# Fitting an antibody Fv to TusB

The site on TusB, a sulfurtransferase complex subunit from Salinimonas, poses a mixed chemical problem. Charged side chains, amides and loop backbone lie beside small hydrophobic patches, so a binder must cover nonpolar surface while finding partners for the polar groups it buries. All structures here are models, and every binding outcome is a prediction computed from them.

Target sequence: MLISISNTTLSDDRLCMLRSMQNASVVLMGDGVYLCERLNDMGVDVMVYQPDAQTRGVDTSKYRTLNAASLVNLSDNHKTWVSW

Starting Fv: VH: QVQLVQSGAEVKKPGSSVKVSCKASGGTLSKFALSWVRQAPGQGLEWMGWIDLFLIDTNYAQKFQGRVIITADESSNTAYMELNSLKSEDTAVYYCAKGRDYDSGYFTTDIYSLFDIWGQGTMVTVSS VL: DIVLTQTPLSLPVSLGDQASISCRSSQSVDPDGPRSHLHWYLQKPGQSPKLLIYKISNRASGVPDRFSGSGSGTDFTLKISRVEAEDLGVYFCSQLGDGFTVTFGAGTKLELK

Numbering is sequential along each chain. Binder residues are marked heavy or light, and unmarked residues belong to TusB.

In the starting model, heavy D52, heavy D57, heavy Y112 and light F100 surround R64. Heavy F54 and heavy L55 lie against the region from L66 to N77. In CDR-H3, heavy Y106 covers Q22 through S25, while heavy F107 rests on D45, M47 and R64. Each design is built on the best design so far and compared with it, and its mutations carry forward only if it ranks higher.

## Design 1: heavy D103N and heavy Y106R

The pair heavy D103N and heavy Y106R is predicted to stabilize the complex and carries forward. The tyrosine lay across Q22 through S25. Arginine still packs on Q22 and A24 and adds a hydrogen bond to the M21 backbone, plausibly because a long, flexible donor suits a loop with exposed carbonyls. Heavy D103 only grazed N77, and the asparagine has no lasting contact. The arginine is the likelier contributor, though neither mutation is tested alone.

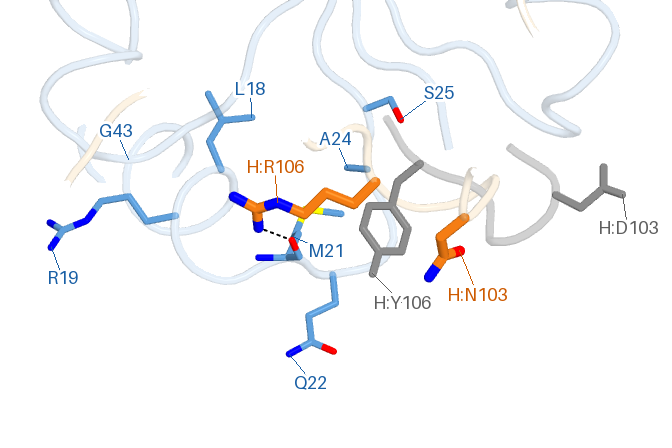
Heavy Y106R and heavy D103N near L18, M21, Q22 and A24, with old side chains gray, new ones orange and target residues blue. The close-ups each come from a single predicted structure, whose polar contacts are dashed; some don't hold up in repeat predictions, and the text doesn't count them.

## Design 2: heavy R106W and light D98N

With heavy R106W and light D98N, predicted affinity decreases. Tryptophan covers Q22, N23 and A24 but gives up the M21 hydrogen bond, suggesting that packing alone serves this loop less well. The light chain also loses contact: D98 there rested against K62, which the neutral asparagine no longer holds.

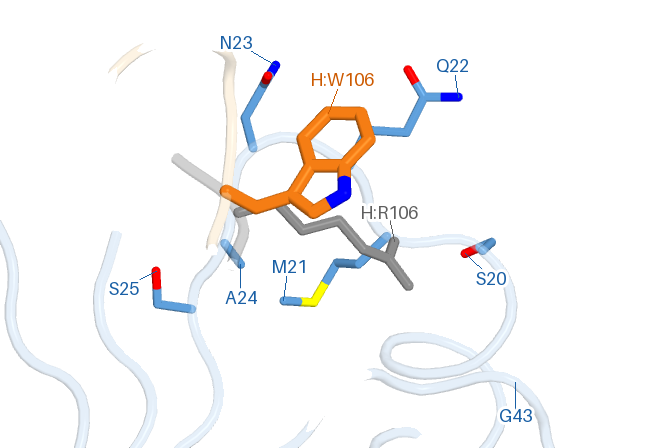
Heavy R106W beside the loop containing M21, Q22 and N23.

## Design 3: heavy Y112D and light D98S

Combining heavy Y112D with light D98S gives a much poorer predicted binder. The tyrosine both packed against R64 and hydrogen-bonded to it, whereas aspartate offers only a salt bridge. R64 already has acidic partners, so another may be worth less than an aromatic cover. Light S98 also loses the K62 contact and may share the blame.

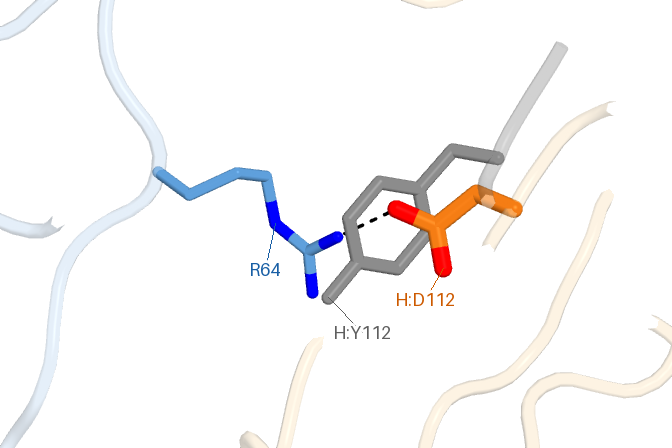
Heavy Y112D next to R64.

## Design 4: heavy I56Q and heavy S104P

The design carrying heavy I56Q and heavy S104P ranks lower. Glutamine packs on N73, which the isoleucine only brushed, and proline trades faint contacts with M1, N77 and H78 for faint ones with Q22 and N23. These contacts do not explain the loss, although proline might constrain CDR-H3 unfavorably.

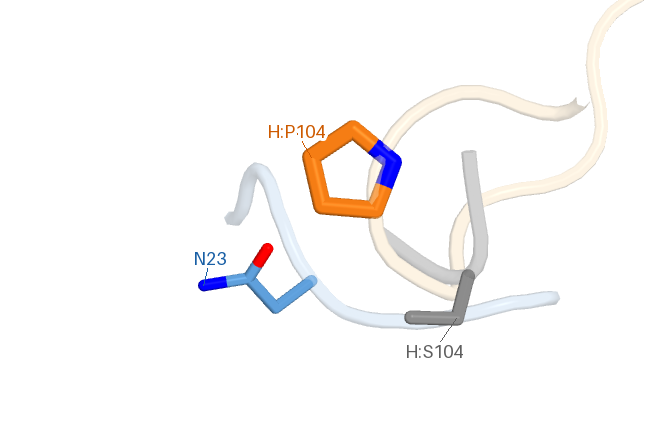
Heavy S104P near N23, with the old binder laid onto the new pose.

## Design 5: heavy D52W, heavy R106T and light R35Y

Together, heavy D52W, heavy R106T and light R35Y are predicted to destabilize the complex severely. The model finds no reliable placement, so new contacts cannot be read. The replaced residues supplied a salt bridge to R64, the M21 hydrogen bond and packing on K62, respectively. Losing these charged side chains at once may leave too little to orient the Fv.

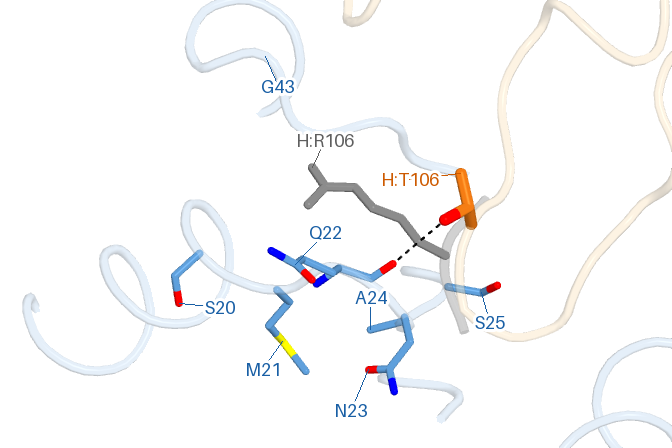
Heavy R106T with target residues S20 through S25.

## Design 6: heavy S104G, heavy T108S and light D32L

Heavy S104G, heavy T108S and light D32L leave predicted affinity essentially unchanged and are set aside. Glycine keeps the same faint contacts as the serine it replaces, and light L32 loses a marginal touch on G43. Heavy S108 gains a hydrogen bond to D45, which the threonine only skimmed, but an extra bond need not pay when water can offer the same.

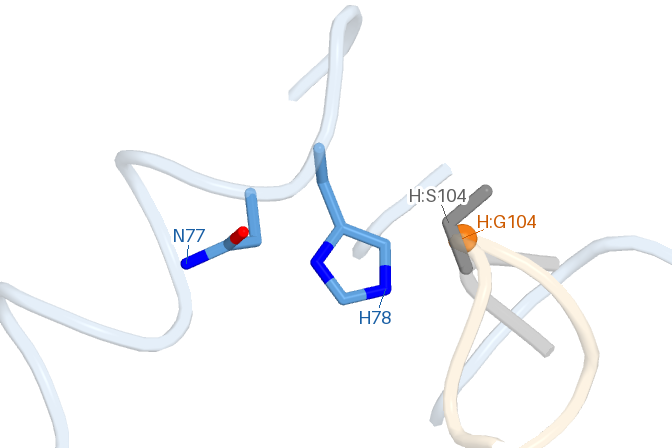
Heavy S104G near N77 and H78.

## Design 7: heavy D57S and light P34S

A poorer predicted binder results from heavy D57S and light P34S. The salt bridge from heavy D57 to R64 becomes a neutral hydrogen bond, while light position 34 stays at the fringe near D45. Weaker charge pairing with R64 is the most plausible cause.

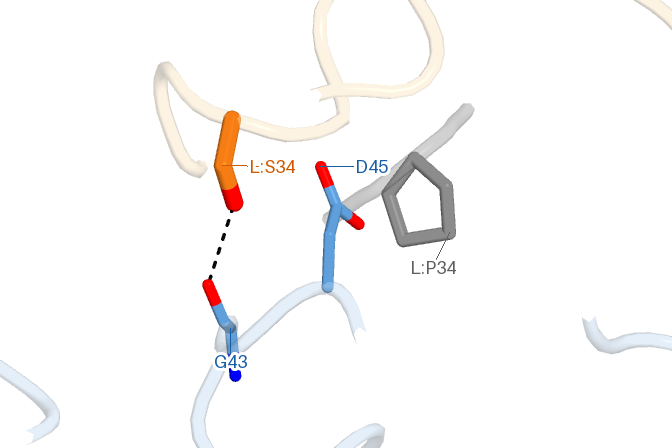
Light P34S near G43 and D45, with the old binder laid onto the new pose.

## Design 8: heavy F107W, heavy T108G and light F100R

Predicted affinity falls sharply with heavy F107W, heavy T108G and light F100R. No pose is trustworthy. Heavy F107 had nestled among S25, D45, V46, M47 and R64, where tryptophan may be too large, while heavy T108 hardly reached D45. Light F100 had packed on Y63 and R64, and arginine there could repel the target's own positive charge.

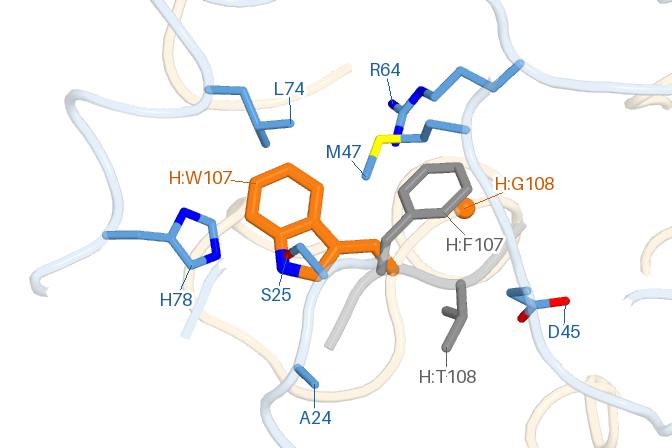
Heavy F107W and heavy T108G with S25, D45, M47 and R64.

## Design 9: heavy F107Y, light D32T and light G33H

With heavy F107Y, light D32T and light G33H, the design ranks about level and is not kept. Tyrosine preserves the backbone hydrogen bond to S25 and most of the packing, except on R64. Light T32 stays marginal at G43, while light H33 adds hydrogen bonds to N40 and packs on N40 and D41. A similar ring seems tolerated at heavy 107, though gains and losses may cancel.

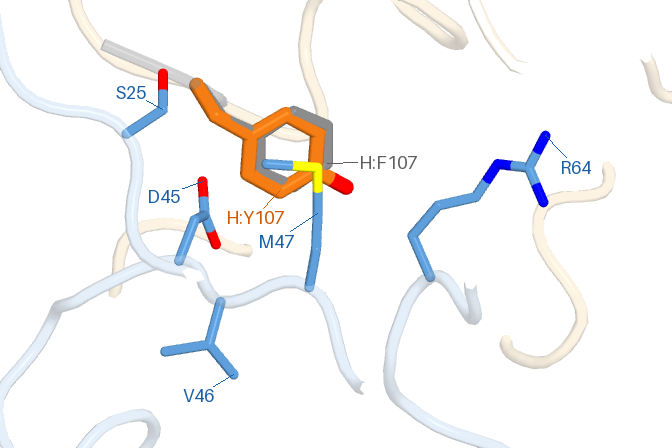
Heavy F107Y among S25, D45, V46, M47 and R64.

## Design 10: heavy L55S and heavy F107T

The combination of heavy L55S and heavy F107T ranks far lower, and its pose is uncertain. The leucine had packed on R64, L66 and L74, and the phenylalanine on the surface around V46 and M47. Small hydroxyl side chains probably cannot replace that nonpolar cover.

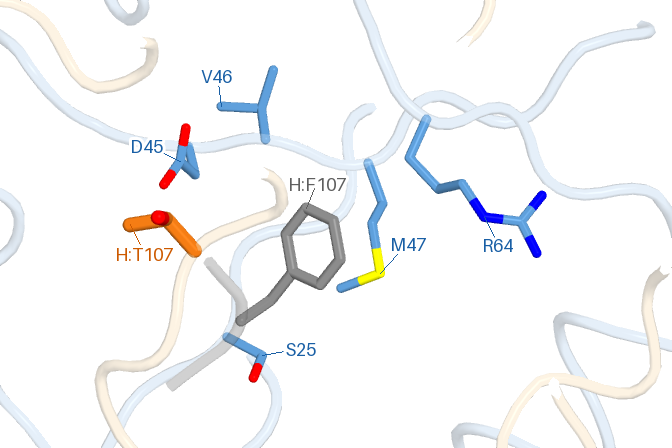
Heavy F107T near S25, V46, M47 and R64, with the variant laid onto the earlier design's pose.

## Design 11: heavy L53P, heavy F54L and light P34I

Heavy L53P, heavy F54L and light P34I make a better predicted binder, which becomes the best design so far. Heavy position 53 previously had no steady contact, and now both it and heavy L54 hydrogen-bond to N73 through their backbones. Leucine retains the phenylalanine's packing on L74 and N77, while light I34 remains peripheral. Elsewhere, heavy W50 meets R64, heavy L55 reaches M47 and heavy R106 bonds to the L18 backbone. A better-seated CDR-H2 could explain the gain, but the credit cannot be divided.

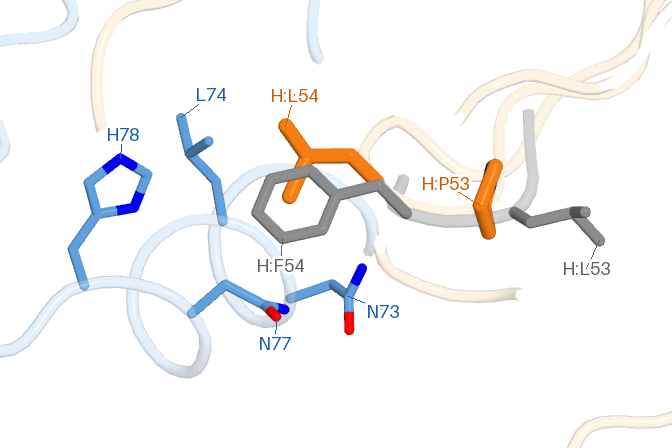
Heavy F54L and heavy L53P beside N73, L74, N77 and H78.

## Design 12: heavy R106N and light R35F

Introducing heavy R106N and light R35F is predicted to destabilize the complex. Asparagine loses the backbone bonds to L18 and M21 and the packing on Q22 and A24, probably for lack of reach. Light F35 packs on G43 through D45 but cannot reproduce the arginine's hydrogen bonds to N40 or salt bridge with D45. Heavy D52 also loses its salt bridge, and new bonds from heavy T108 to D45 do not compensate.

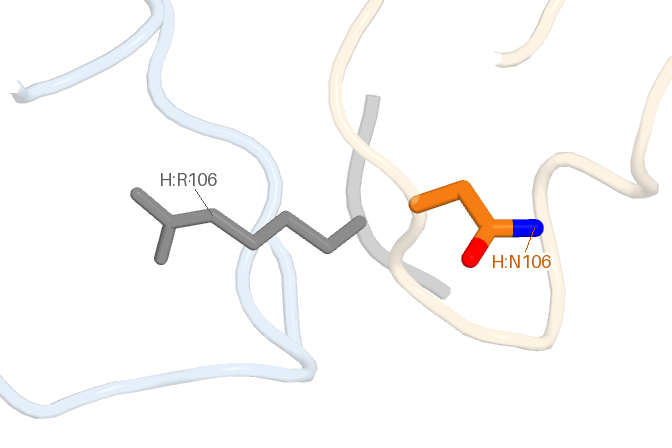
Heavy R106N, with the old binder laid onto the new pose and no target residue close enough to draw.

## Design 13: heavy S30K and light I34E

Predicted affinity increases with heavy S30K and light I34E, and both are kept. The serine had no steady contact, whereas lysine is long enough to pack on N73 and hydrogen-bond to it. Heavy P53 loses its bond to N73, but heavy L54 now packs there and heavy N103 bonds to N77. Light E34 only grazes Q22, much as isoleucine grazed D41 through G43, so the contacts point more toward the lysine.

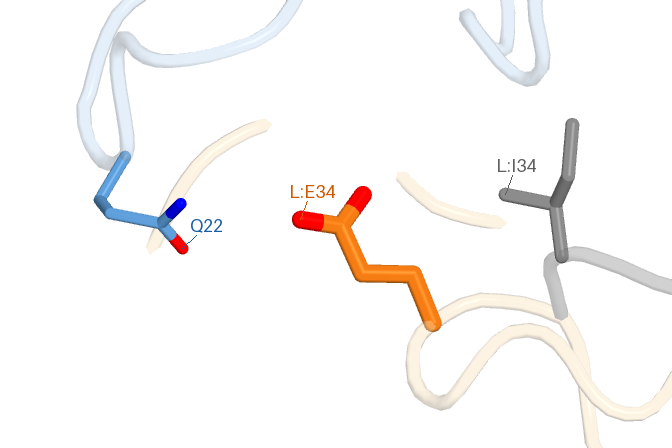
Light I34E near Q22, with the old binder laid onto the new pose.

## Design 14: heavy K30S, heavy N103D and heavy R106I

The set heavy K30S, heavy N103D and heavy R106I yields a far poorer predicted binder. The two reversions remove hydrogen bonds to N73 and N77. Isoleucine packs on Q22 and N23 but loses the backbone bonds to L18, M21 and Q22. Extra packing elsewhere does not rescue the design, which suggests that these donors matter collectively.

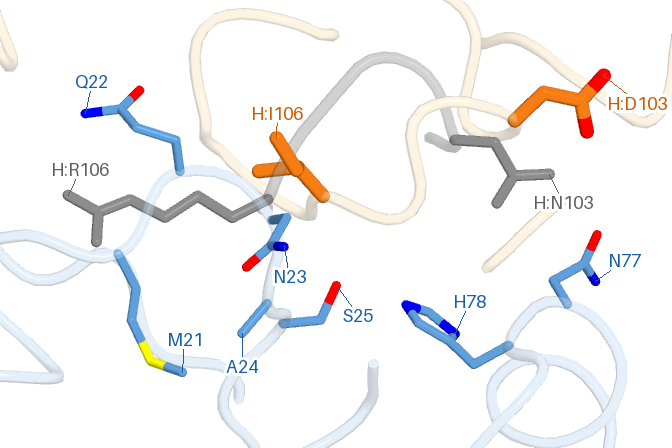
Heavy R106I and heavy N103D with M21 through S25, N77 and H78.

## Design 15: heavy W50E and heavy L55E

Heavy W50E with heavy L55E lowers predicted affinity greatly and leaves no dependable pose. The tryptophan only skimmed R64, while the leucine packed on L66 and S70. Although R64 is nearby, glutamates here may bury charge against nonpolar surface and repel heavy D52 and heavy D57.

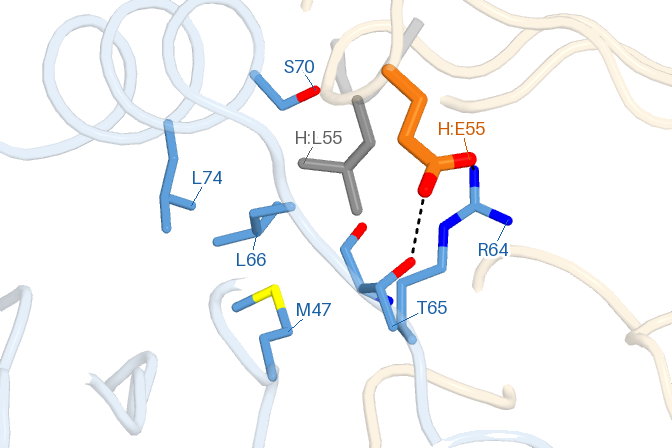
Heavy L55E near M47, R64, L66, S70 and L74.

## Design 16: heavy N103M, heavy T108K and light E34T

With heavy N103M, heavy T108K and light E34T, the design ranks much lower. Methionine loses the N77 hydrogen bond, and light T34 remains marginal. Heavy K108 bonds to D45 through its backbone, without a salt bridge. Next door, heavy F107 loses its hold on S25, V46 and M47, so a disturbed CDR-H3 may account for much of the drop.

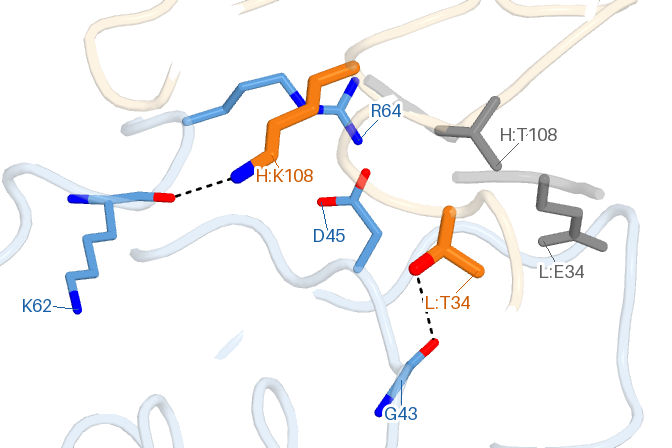
Heavy T108K and light E34T with G43, D45, K62 and R64, the old binder laid onto the new pose.

## Design 17: heavy K31Q and light F100T

Heavy K31Q and light F100T are predicted to destabilize the complex strongly. Glutamine loses only a faint touch on N77, but threonine abandons the ring's packing on Y63 and R64. The pose shifts, and heavy K30 and heavy L54 let go of N73. Light F100 may therefore help position the whole Fv.

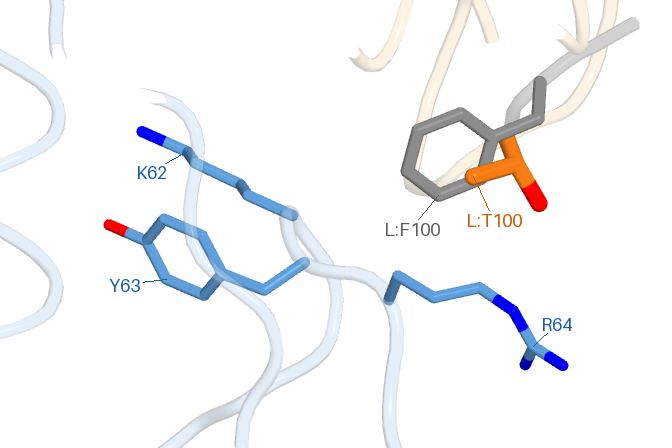
Light F100T beside K62, Y63 and R64.

## What TusB wants from a binder

Design 13 is the best overall, ranking far above the start with a confidently modeled interface. It carries heavy S30K, heavy L53P, heavy F54L, heavy D103N, heavy Y106R and light P34E.

Final Fv: VH: QVQLVQSGAEVKKPGSSVKVSCKASGGTLKKFALSWVRQAPGQGLEWMGWIDPLLIDTNYAQKFQGRVIITADESSNTAYMELNSLKSEDTAVYYCAKGRDYNSGRFTTDIYSLFDIWGQGTMVTVSS VL: DIVLTQTPLSLPVSLGDQASISCRSSQSVDPDGERSHLHWYLQKPGQSPKLLIYKISNRASGVPDRFSGSGSGTDFTLKISRVEAEDLGVYFCSQLGDGFTVTFGAGTKLELK

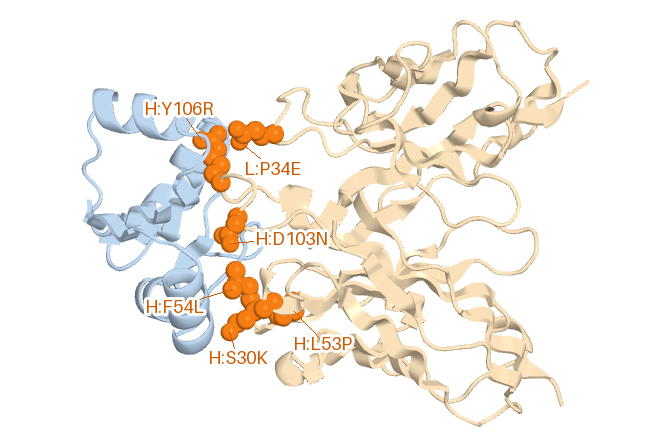
The final complex, with TusB pale blue, the binder pale orange and side chains that differ from the start as orange spheres.

The predictions favor a mixed enclosure for R64, with aspartates at heavy 52 and 57 and aromatic rings at heavy 112 and light 100. They favor nonpolar packing from leucines at heavy 54 and 55, and a phenylalanine-sized ring at heavy 107 over V46 and M47. Around these, they prefer hydrogen-bond donors: arginine at heavy 106 for the backbone from L18 to Q22, arginine at light 35 for N40 and D45, lysine at heavy 30 for N73, and asparagine at heavy 103 for N77.

Because the mutations come in groups, each preference is an inference. The predictions discourage shrinking or charging the hydrophobic anchors, replacing the rings around R64, and exchanging the long arginines for shorter or nonpolar side chains. Added contacts at the rim, such as those from light 33, bring no clear predicted gain.